# Changing a nanobody's interface with a DUF5666 protein

The target is a DUF5666 domain-containing protein from Pseudomonadota.

Target sequence: MAASLAVLMAAPAGAHHSAAQFDFSTPVTLTGKVKRIRMANPHMRLVLEITDDKRGTRDVEFEGHSLNNFYRSGWRPDMIKVGDRIELRVAPRRDGEDGGYVTGVKTADGQEFGTGTTQRDAESGR

Starting nanobody, numbered sequentially along the chain: QVQLQESGGGLVQPGGSLRLSCAASGSISSIDSMGWYRQTPGNQRELVATIESFSSTNYADSLKGRFTISRENAENTVYLQMNSLKPEDTAIYYCKYTLNYLRGGEYDYWGQGTQVTVSS

Predicted complex (target, then binder):
């Protein structure tokens, strides 16, 4: 249970301060090409190049749970590399802007991980 | 703009099988769900099956066990395998994709339909 929405909004990147800015109740699935990826604790970062018929090509940055959490969910080094086309499940930003919090990843060869990530998990950093 | 095209319909005898496919044209970055609906004259479209990313599927209760929805990996194509077909399965079958563009919003897209006729 997310008992509090004590959101710290002062940081330039905001996302590392609170998971409350993401709507885990309405996940979105996206495909794109990995432009950058940083697997780290307490949060991973991922930039996808996304192309579609309405908005063209743009880069979108996503935040995700820790490296340790991804490892426990089945992620291993080299499963996601720059240039890979992946499918991403995200909790979108509540303000409607691009971005989101990663709740699942599916690689081109069908490997899936991170699918159990919840708002509680995102808030805990674990 | 995204356009959907169904294929695989046709005339089949009771007990037979058909496989429908639905392909999307255009660049697609986000598919929340893909599904199949069917419609007979004078009636509303009814759900047959839906599939979401990460393998969630839903079927109309009366069709479980006879119909299977699937998608190809890395493809924007959805399939409906229809087995043990009955005359009451005769309908126009439509595919539907729900796409989400984040800031661009969420949209439903429908195909033009493919006729399935089951008759002795």
């Amino acid at each position: 249970m997310a008992a509090s929405l004590a959101v710290l909004m002062a940081a330039p990147a905001g996302a590392h301060h609170s998971a409350a800015q993401f709507d885990f109740s309405t996940p979105v699935t996206l495909t794109g090409k990995v432009k950058r990826i940083r697997m780290a604790n307490p949060h991973m970062r991922l930039v996808l190049e996304i192309t579609d018929d309405k908005r063209g090509t743009r880069d979108v940055e996503f935040e995700g749970h820790s490296l340790n959490n991804f490892y426990r969910s089945g992620w291993r080094p080299d499963m996601i590399k720059v240039g890979d086309r992946i499918e991403l499940r995200v909790a979108p930003r509540r303000d409607g802007e691009d971005g989101g919090y990663v709740t699942g990843v599916k690689t081109a060869d069908g490997q899936e991980f991170g699918t159990g990530t919840t708002q509680r998990d995102a808030e805990s950093g674990r | 703009q995204v356009q959907l095209q169904e294929s695989g319909g046709g005339l089949v005898q009771p007990g037979g099988s058909l496989r429908l496919s639905c392909a999307a044209s255009g660049s697609i970055s986000s598919i929340d769900s893909m599904g199949w609906y069917r419609q007979t004259p004078g009636n509303q479209r009814e759900l047959v099956a839906t599939i979401e990313s990460f393998s969630s599927t839903n079927y109309a209760d009366s069709l479980k066990g006879r119909f299977t929805i699937s998608r190809e990996n890395a493809e924007n194509t959805v399939y409906l395998q229809m087995n043990s077909l009955k005359p009451e399965d005769t309908a126009i079958y439509y595919c539907k994709y729900t796409l989400n563009y984040l800031r661009g919003g969420e949209y439903d897209y429908w195909g033009q339909g493919t006729q399935v006729t089951v008759s002795s």

Every structure and outcome here reflects how a predictive model sees the interface, and none comes from a laboratory measurement.

## Step 1: Binder Ile28 and Ser53

This step changes isoleucine 28 to proline in CDR1 and serine 53 to aspartate in CDR2. Ile28 only grazes target Thr31 and Thr51, while Ser53 rests against target Thr29 and hydrogen bonds to Glu87.

The variant is predicted to bind worse, so the starting sequence remains the working design. No reliable pose emerges. Aspartate may be repelled by Glu87, and proline may distort its loop, but this step cannot separate the two.

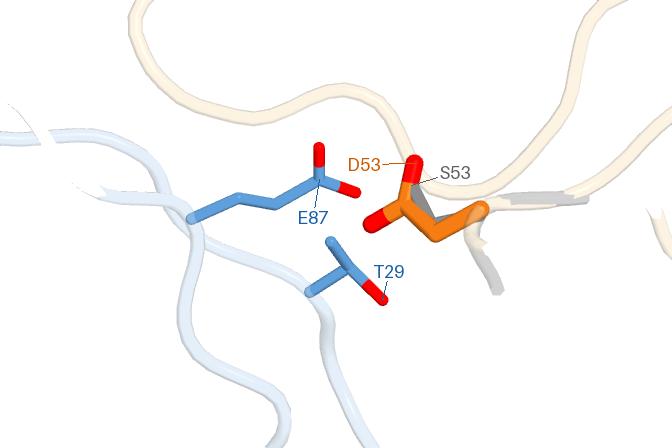
Serine 53 to aspartate, overlaid on the earlier pose near target Thr29 and Glu87, with the old side chain gray, the new one orange and target residues blue. Dashes in these pictures mark polar contacts in a single prediction; the description keeps to bonds found in a majority of the models.

## Step 2: Binder Tyr101

In CDR3, the change is tyrosine 101 to glutamine. The tyrosine lies along a target loop, touching Asp52 and Lys54, hydrogen bonding to Asp53 and making a backbone hydrogen bond to Arg55.

Computed binding goes down, and tyrosine stays. The variant cannot be placed with confidence. Glutamine can form hydrogen bonds, but probably cannot cover the loop as a broad ring does.

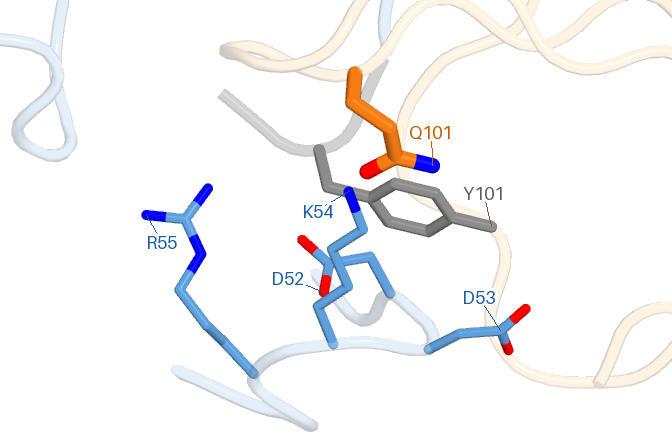
Tyrosine 101 to glutamine, beside target Asp52, Asp53, Lys54 and Arg55.

## Step 3: Binder Ser27

Serine 27 to asparagine alters a CDR1 residue that sits against target Thr51 and Asp52 and bonds backbone to backbone with Asp53.

The modelled interface fares about the same, and the change is not kept. Asn27 adds hydrogen bonding to target Asp53, while binder Val2 and Tyr101 lose theirs to that residue. Gains and losses plausibly cancel.

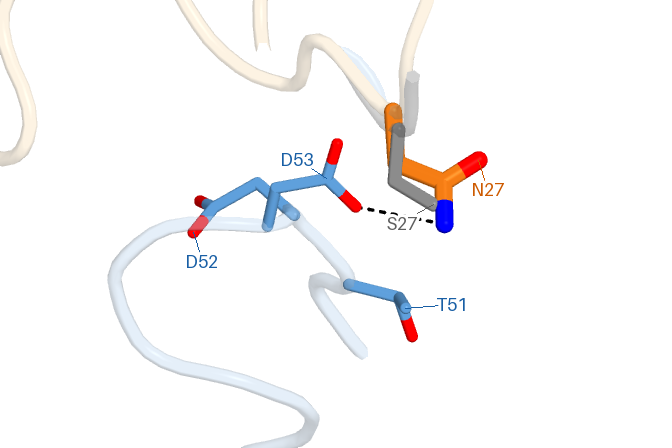
Serine 27 to asparagine, with target Thr51, Asp52 and Asp53.

## Step 4: Binder Asp32

Next comes aspartate 32 to asparagine, also in CDR1. The aspartate makes only glancing contact with target Pro27, Val28 and Thr29.

The modelled interface improves, and Asn32 joins the working design. It settles against target Val28 and hydrogen bonds to the backbone of Thr29, a bond that binder Ser30 gives up. Binder Leu102 also reaches target Phe62. A likely reason is that the amide, unlike a charged carboxylate, can donate a hydrogen bond and is easier to bury against a strand.

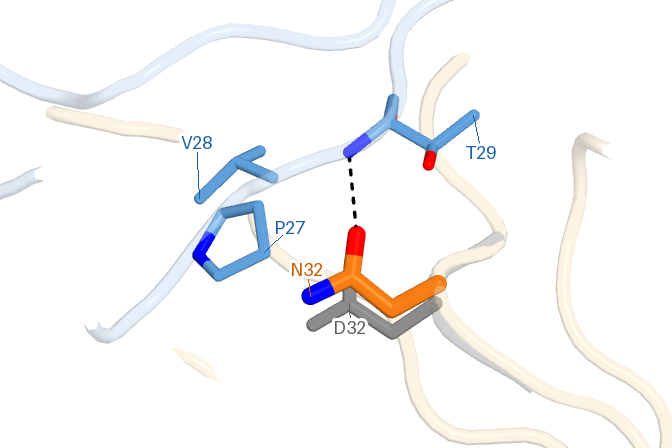
Aspartate 32 to asparagine, near target Pro27, Val28 and Thr29.

## Step 5: Binder Ser55 and Tyr101

Serine 55 to tyrosine in CDR2 is paired with tyrosine 101 to arginine. Ser55 brushes target Lys106 and Glu112, while Tyr101 holds the target loop from Asp52 to Arg55.

Computed binding falls sharply, and neither change is carried forward. With no dependable pose, the cause is uncertain: extra bulk at 55, the lost ring at 101, or both could be responsible.

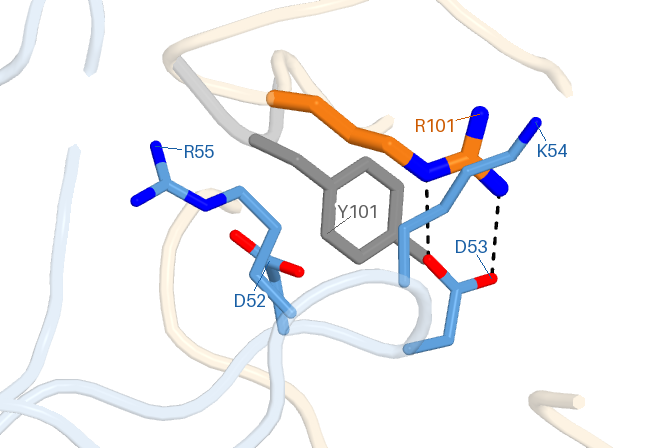
Tyrosine 101 to arginine, alongside target Asp52 through Arg55.

## Step 6: Binder Asn100

Here the change is asparagine 100 to histidine, at a CDR3 position that leans on target Val28.

Computed binding holds roughly level, so the working design keeps asparagine. Histidine touches the same valine, suggesting that either side chain can serve. Elsewhere, binder Ser29 and Tyr101 lose hydrogen bonds to target Asp52 and Arg55, respectively, with no evident net cost.

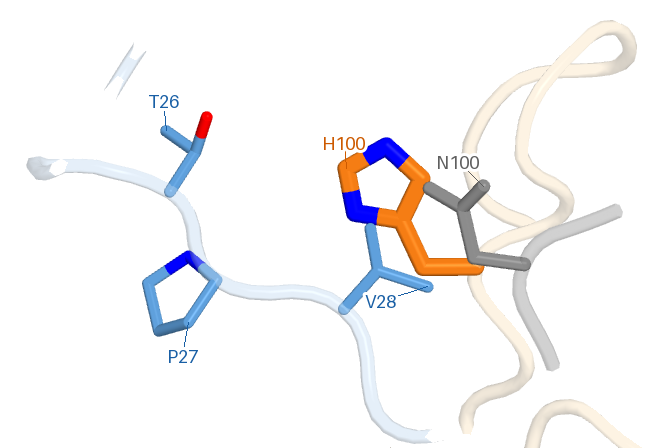
Asparagine 100 to histidine, with target Thr26, Pro27 and Val28.

## Step 7: Binder Tyr109

Tyrosine 109 to arginine replaces a residue at the end of CDR3 that scarcely reaches target Asp53 and Lys54.

The result is inferior by the score and is set aside. Arg109 finds no lasting partner on the target. Meanwhile, binder Ser27 loses contact with target Asp52 and its backbone bond to Asp53, and binder Ser29 trades Asp52 for target Ile50 and Thr51. The effect may be indirect, as these contacts do not clearly explain it.

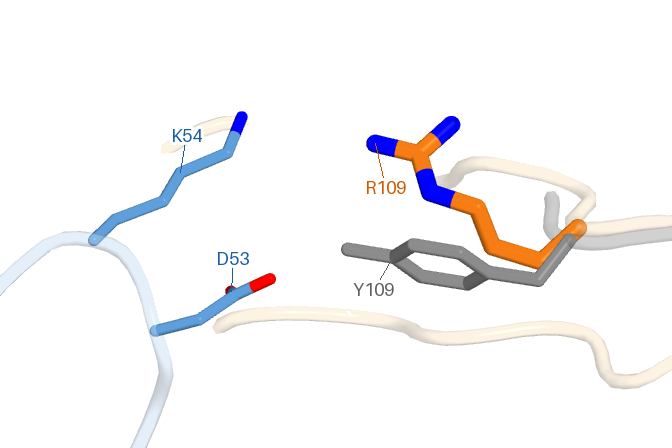
Tyrosine 109 to arginine, near target Asp53 and Lys54.

## Step 8: Binder Leu102

This step changes leucine 102 to asparagine. The CDR3 leucine nestles among target Val28, Leu30, Phe62 and Asp98.

The modelled interface deteriorates badly, and leucine is retained. The prediction offers no convincing placement. Val28, Leu30 and Phe62 form a hydrophobic patch, where a polar amide would probably shed water without gaining good hydrogen bonds in return.

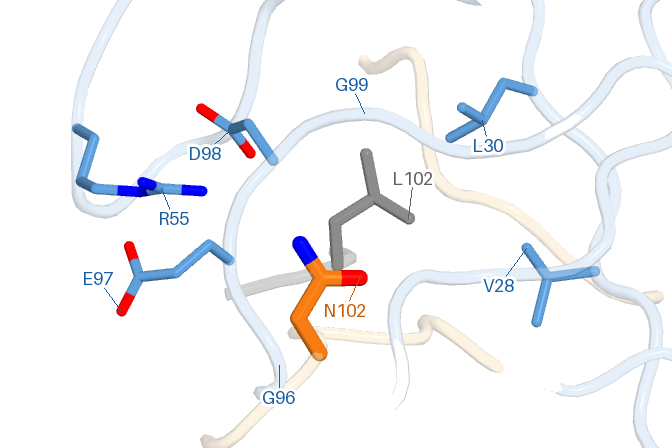
Leucine 102 to asparagine, among target residues including Val28, Leu30 and Asp98.

## Step 9: Binder Ser29 and Gly104

Serine 29 to phenylalanine comes together with glycine 104 to tyrosine. Ser29, in CDR1, pairs its backbone with that of target Thr31 and hydrogen bonds to Asp52. Gly104, in CDR3, lightly touches target Arg55.

This variant is predicted to bind far worse and is dropped. Its pose is uncertain. Phenylalanine might crowd the backbone pairing, or replacing glycine might strain CDR3, but neither change can be singled out.

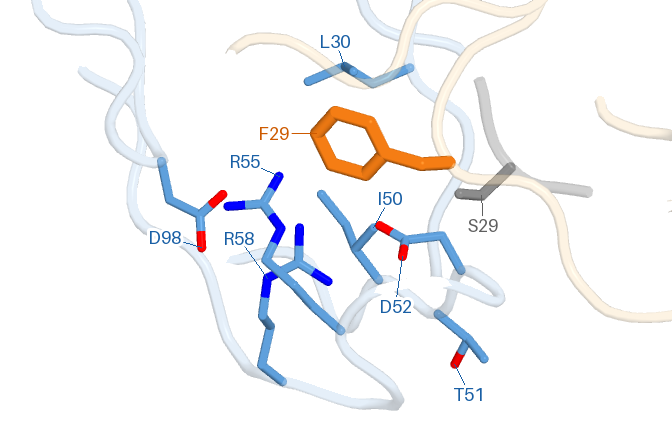
Serine 29 to phenylalanine, with target residues including Leu30, Ile50, Thr51 and Asp52.

## Step 10: Binder Phe54

In CDR2, the change is phenylalanine 54 to methionine. The ring lies across target strands, contacting Glu87, Leu88, Arg89, Gly104, Val105 and Lys106, as well as Thr115.

By the score, the variant is greatly inferior, so Phe54 remains. No trustworthy pose is found. Methionine is also hydrophobic, which suggests that this surface needs the flat, rigid shape of a ring as well.

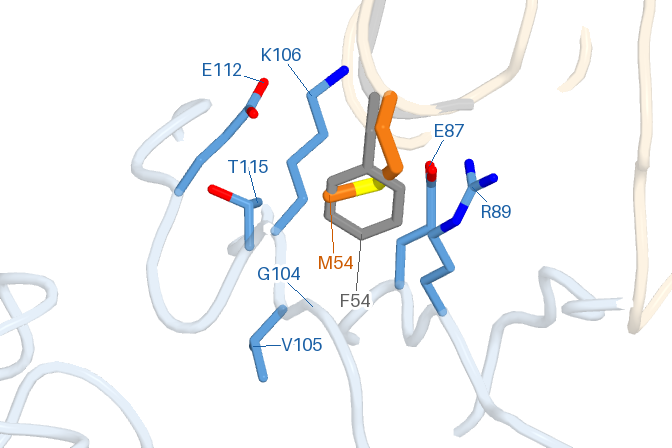
Phenylalanine 54 to methionine, by target residues including Glu87, Arg89, Val105 and Lys106.

## Step 11: Binder Ser53

Serine 53 to aspartate now appears alone. The serine touches target Thr29 and hydrogen bonds to Glu87.

Computed binding drops steeply, and serine is kept. The binder has no well-defined position. Replacing a hydroxyl with a negative charge beside Glu87 probably turns attraction into repulsion. In this design, the penalty arises without the proline of step 1.

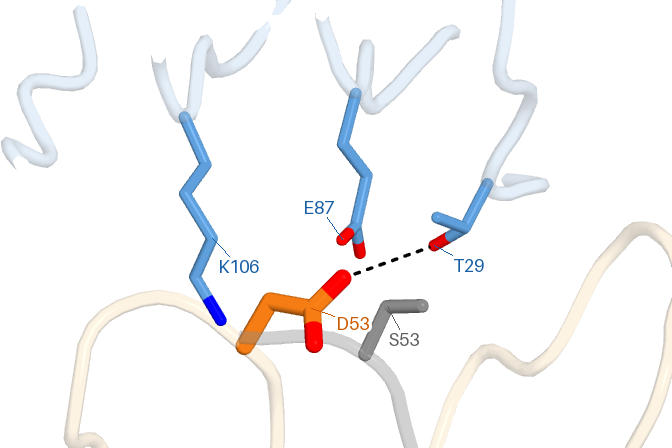
Serine 53 to aspartate, near target Thr29, Glu87 and Lys106.

## Step 12: Binder Tyr101

Tyrosine 101 to phenylalanine removes just the hydroxyl from the residue that rests on target Asp52 and Lys54 and bonds to Asp53 and Arg55.

The variant is expected to bind much worse, leaving the working design as it is. It yields no credible pose. The ring alone appears insufficient, most likely because the hydroxyl's bond to Asp53 helps anchor it.

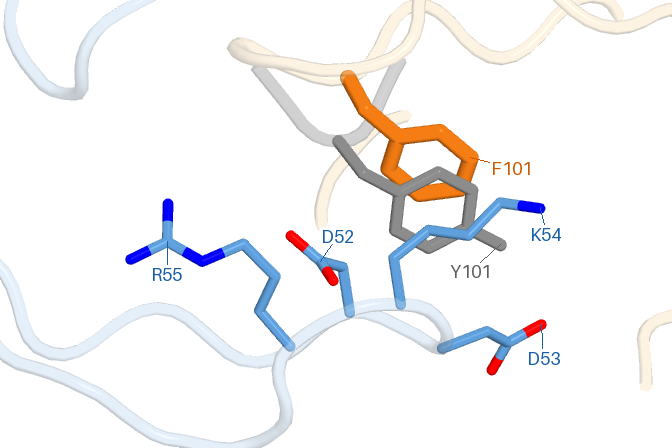
Tyrosine 101 to phenylalanine, next to target Asp52 through Arg55.

## Step 13: Binder Tyr101

Tyrosine 101 to arginine is tried by itself, again replacing the residue that grips target Asp52 through Arg55.

The modelled interface deteriorates severely, and the change is discarded. No pose is firm enough to reveal new contacts. Although the target loop offers aspartates, it also carries positive Lys54 and Arg55. Taken together, the glutamine, phenylalanine and arginine results suggest a need for both ring and hydroxyl.

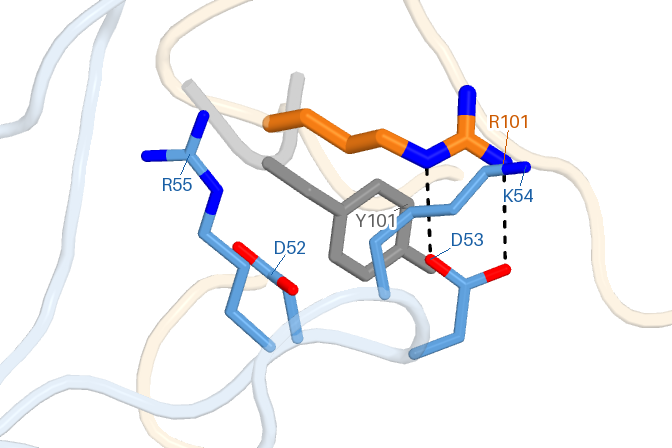
Tyrosine 101 to arginine, with target Asp52, Asp53, Lys54 and Arg55.

## Step 14: Binder Arg103

This step changes arginine 103 to histidine in CDR3. The arginine forms a salt bridge with target Glu97 and a backbone hydrogen bond to Asp98, and lies near the like charge of Arg55.

Computed binding goes up, and His103 enters the working design. Smaller and mostly neutral, it rests against target Arg55, so relief from repulsion may outweigh the lost salt bridge. Binder Ser29 gains contacts with target Thr31, Ile50 and Thr51, while binder Val2 and Ser27 lose backbone bonds to target Asp53. A similar CDR1 shift accompanies the decline in step 7, so it is unlikely to explain the gain alone.

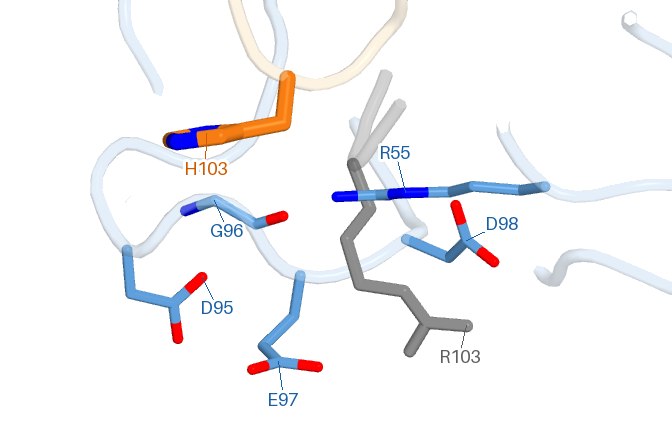
Arginine 103 to histidine, near target residues including Arg55, Glu97 and Asp98.

## Step 15: Binder Ser55 and Asn100

Serine 55 to aspartate is combined with asparagine 100 to histidine. In the working design, Ser55 hydrogen bonds to target Lys106, and Asn100 touches target Val28.

The pair is superior by the score, and both changes are kept. Asp55 forms a salt bridge with Lys106, while His100 stays against Val28. Binder Asn32 regains its bond to the backbone of target Thr29, and binder Ser53 also bonds to that threonine. The salt bridge is a plausible cause, given the even result in step 6, but Asp55 is never tested alone.

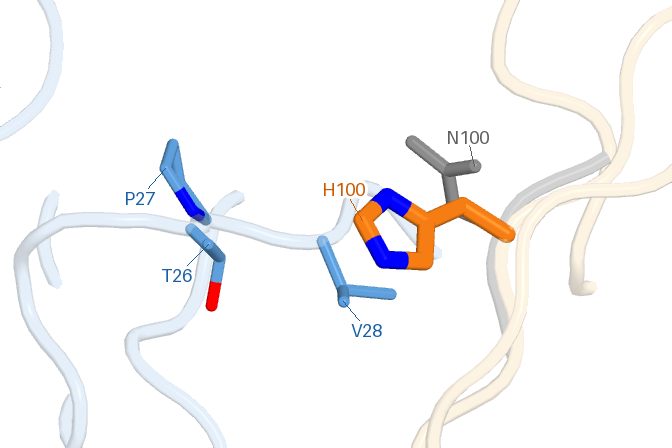
Asparagine 100 to histidine, beside target Thr26, Pro27 and Val28.

## The resulting design

The best design overall comes from step 15 and carries aspartate 32 to asparagine, serine 55 to aspartate, asparagine 100 to histidine and arginine 103 to histidine. It is predicted to bind far better than the start, though confidence in its modelled interface is moderate.

Final sequence: QVQLQESGGGLVQPGGSLRLSCAASGSISSINSMGWYRQTPGNQRELVATIESFDSTNYADSLKGRFTISRENAENTVYLQMNSLKPEDTAIYYCKYTLHYLHGGEYDYWGQGTQVTVSS

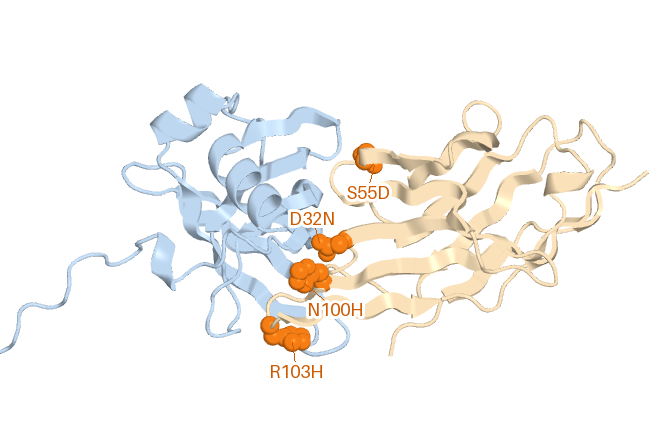
The whole final complex, with the target pale blue, the binder pale orange and side chains that differ from the start as orange spheres.

## What this target wants from a binder

The predictions favor keeping three binder anchors: a flat aromatic ring at 54 across the target strands bearing Arg89 and Val105, tyrosine with its hydroxyl at 101 against the target's Asp53 loop, and hydrophobic leucine at 102 on target Leu30 and Phe62.

Around these, they favor a small neutral hydroxyl at 53, an amide at 32 for the backbone of target Thr29, and histidine over arginine at 103 beside target Arg55. Aspartate at 55, facing target Lys106, is favored in combination with histidine at 100.

They disfavor negative charge at 53, arginine at 109 and every tested replacement of an anchor. Bulky rings at 29, 55 and 104 also call for caution, although that evidence comes only from paired changes.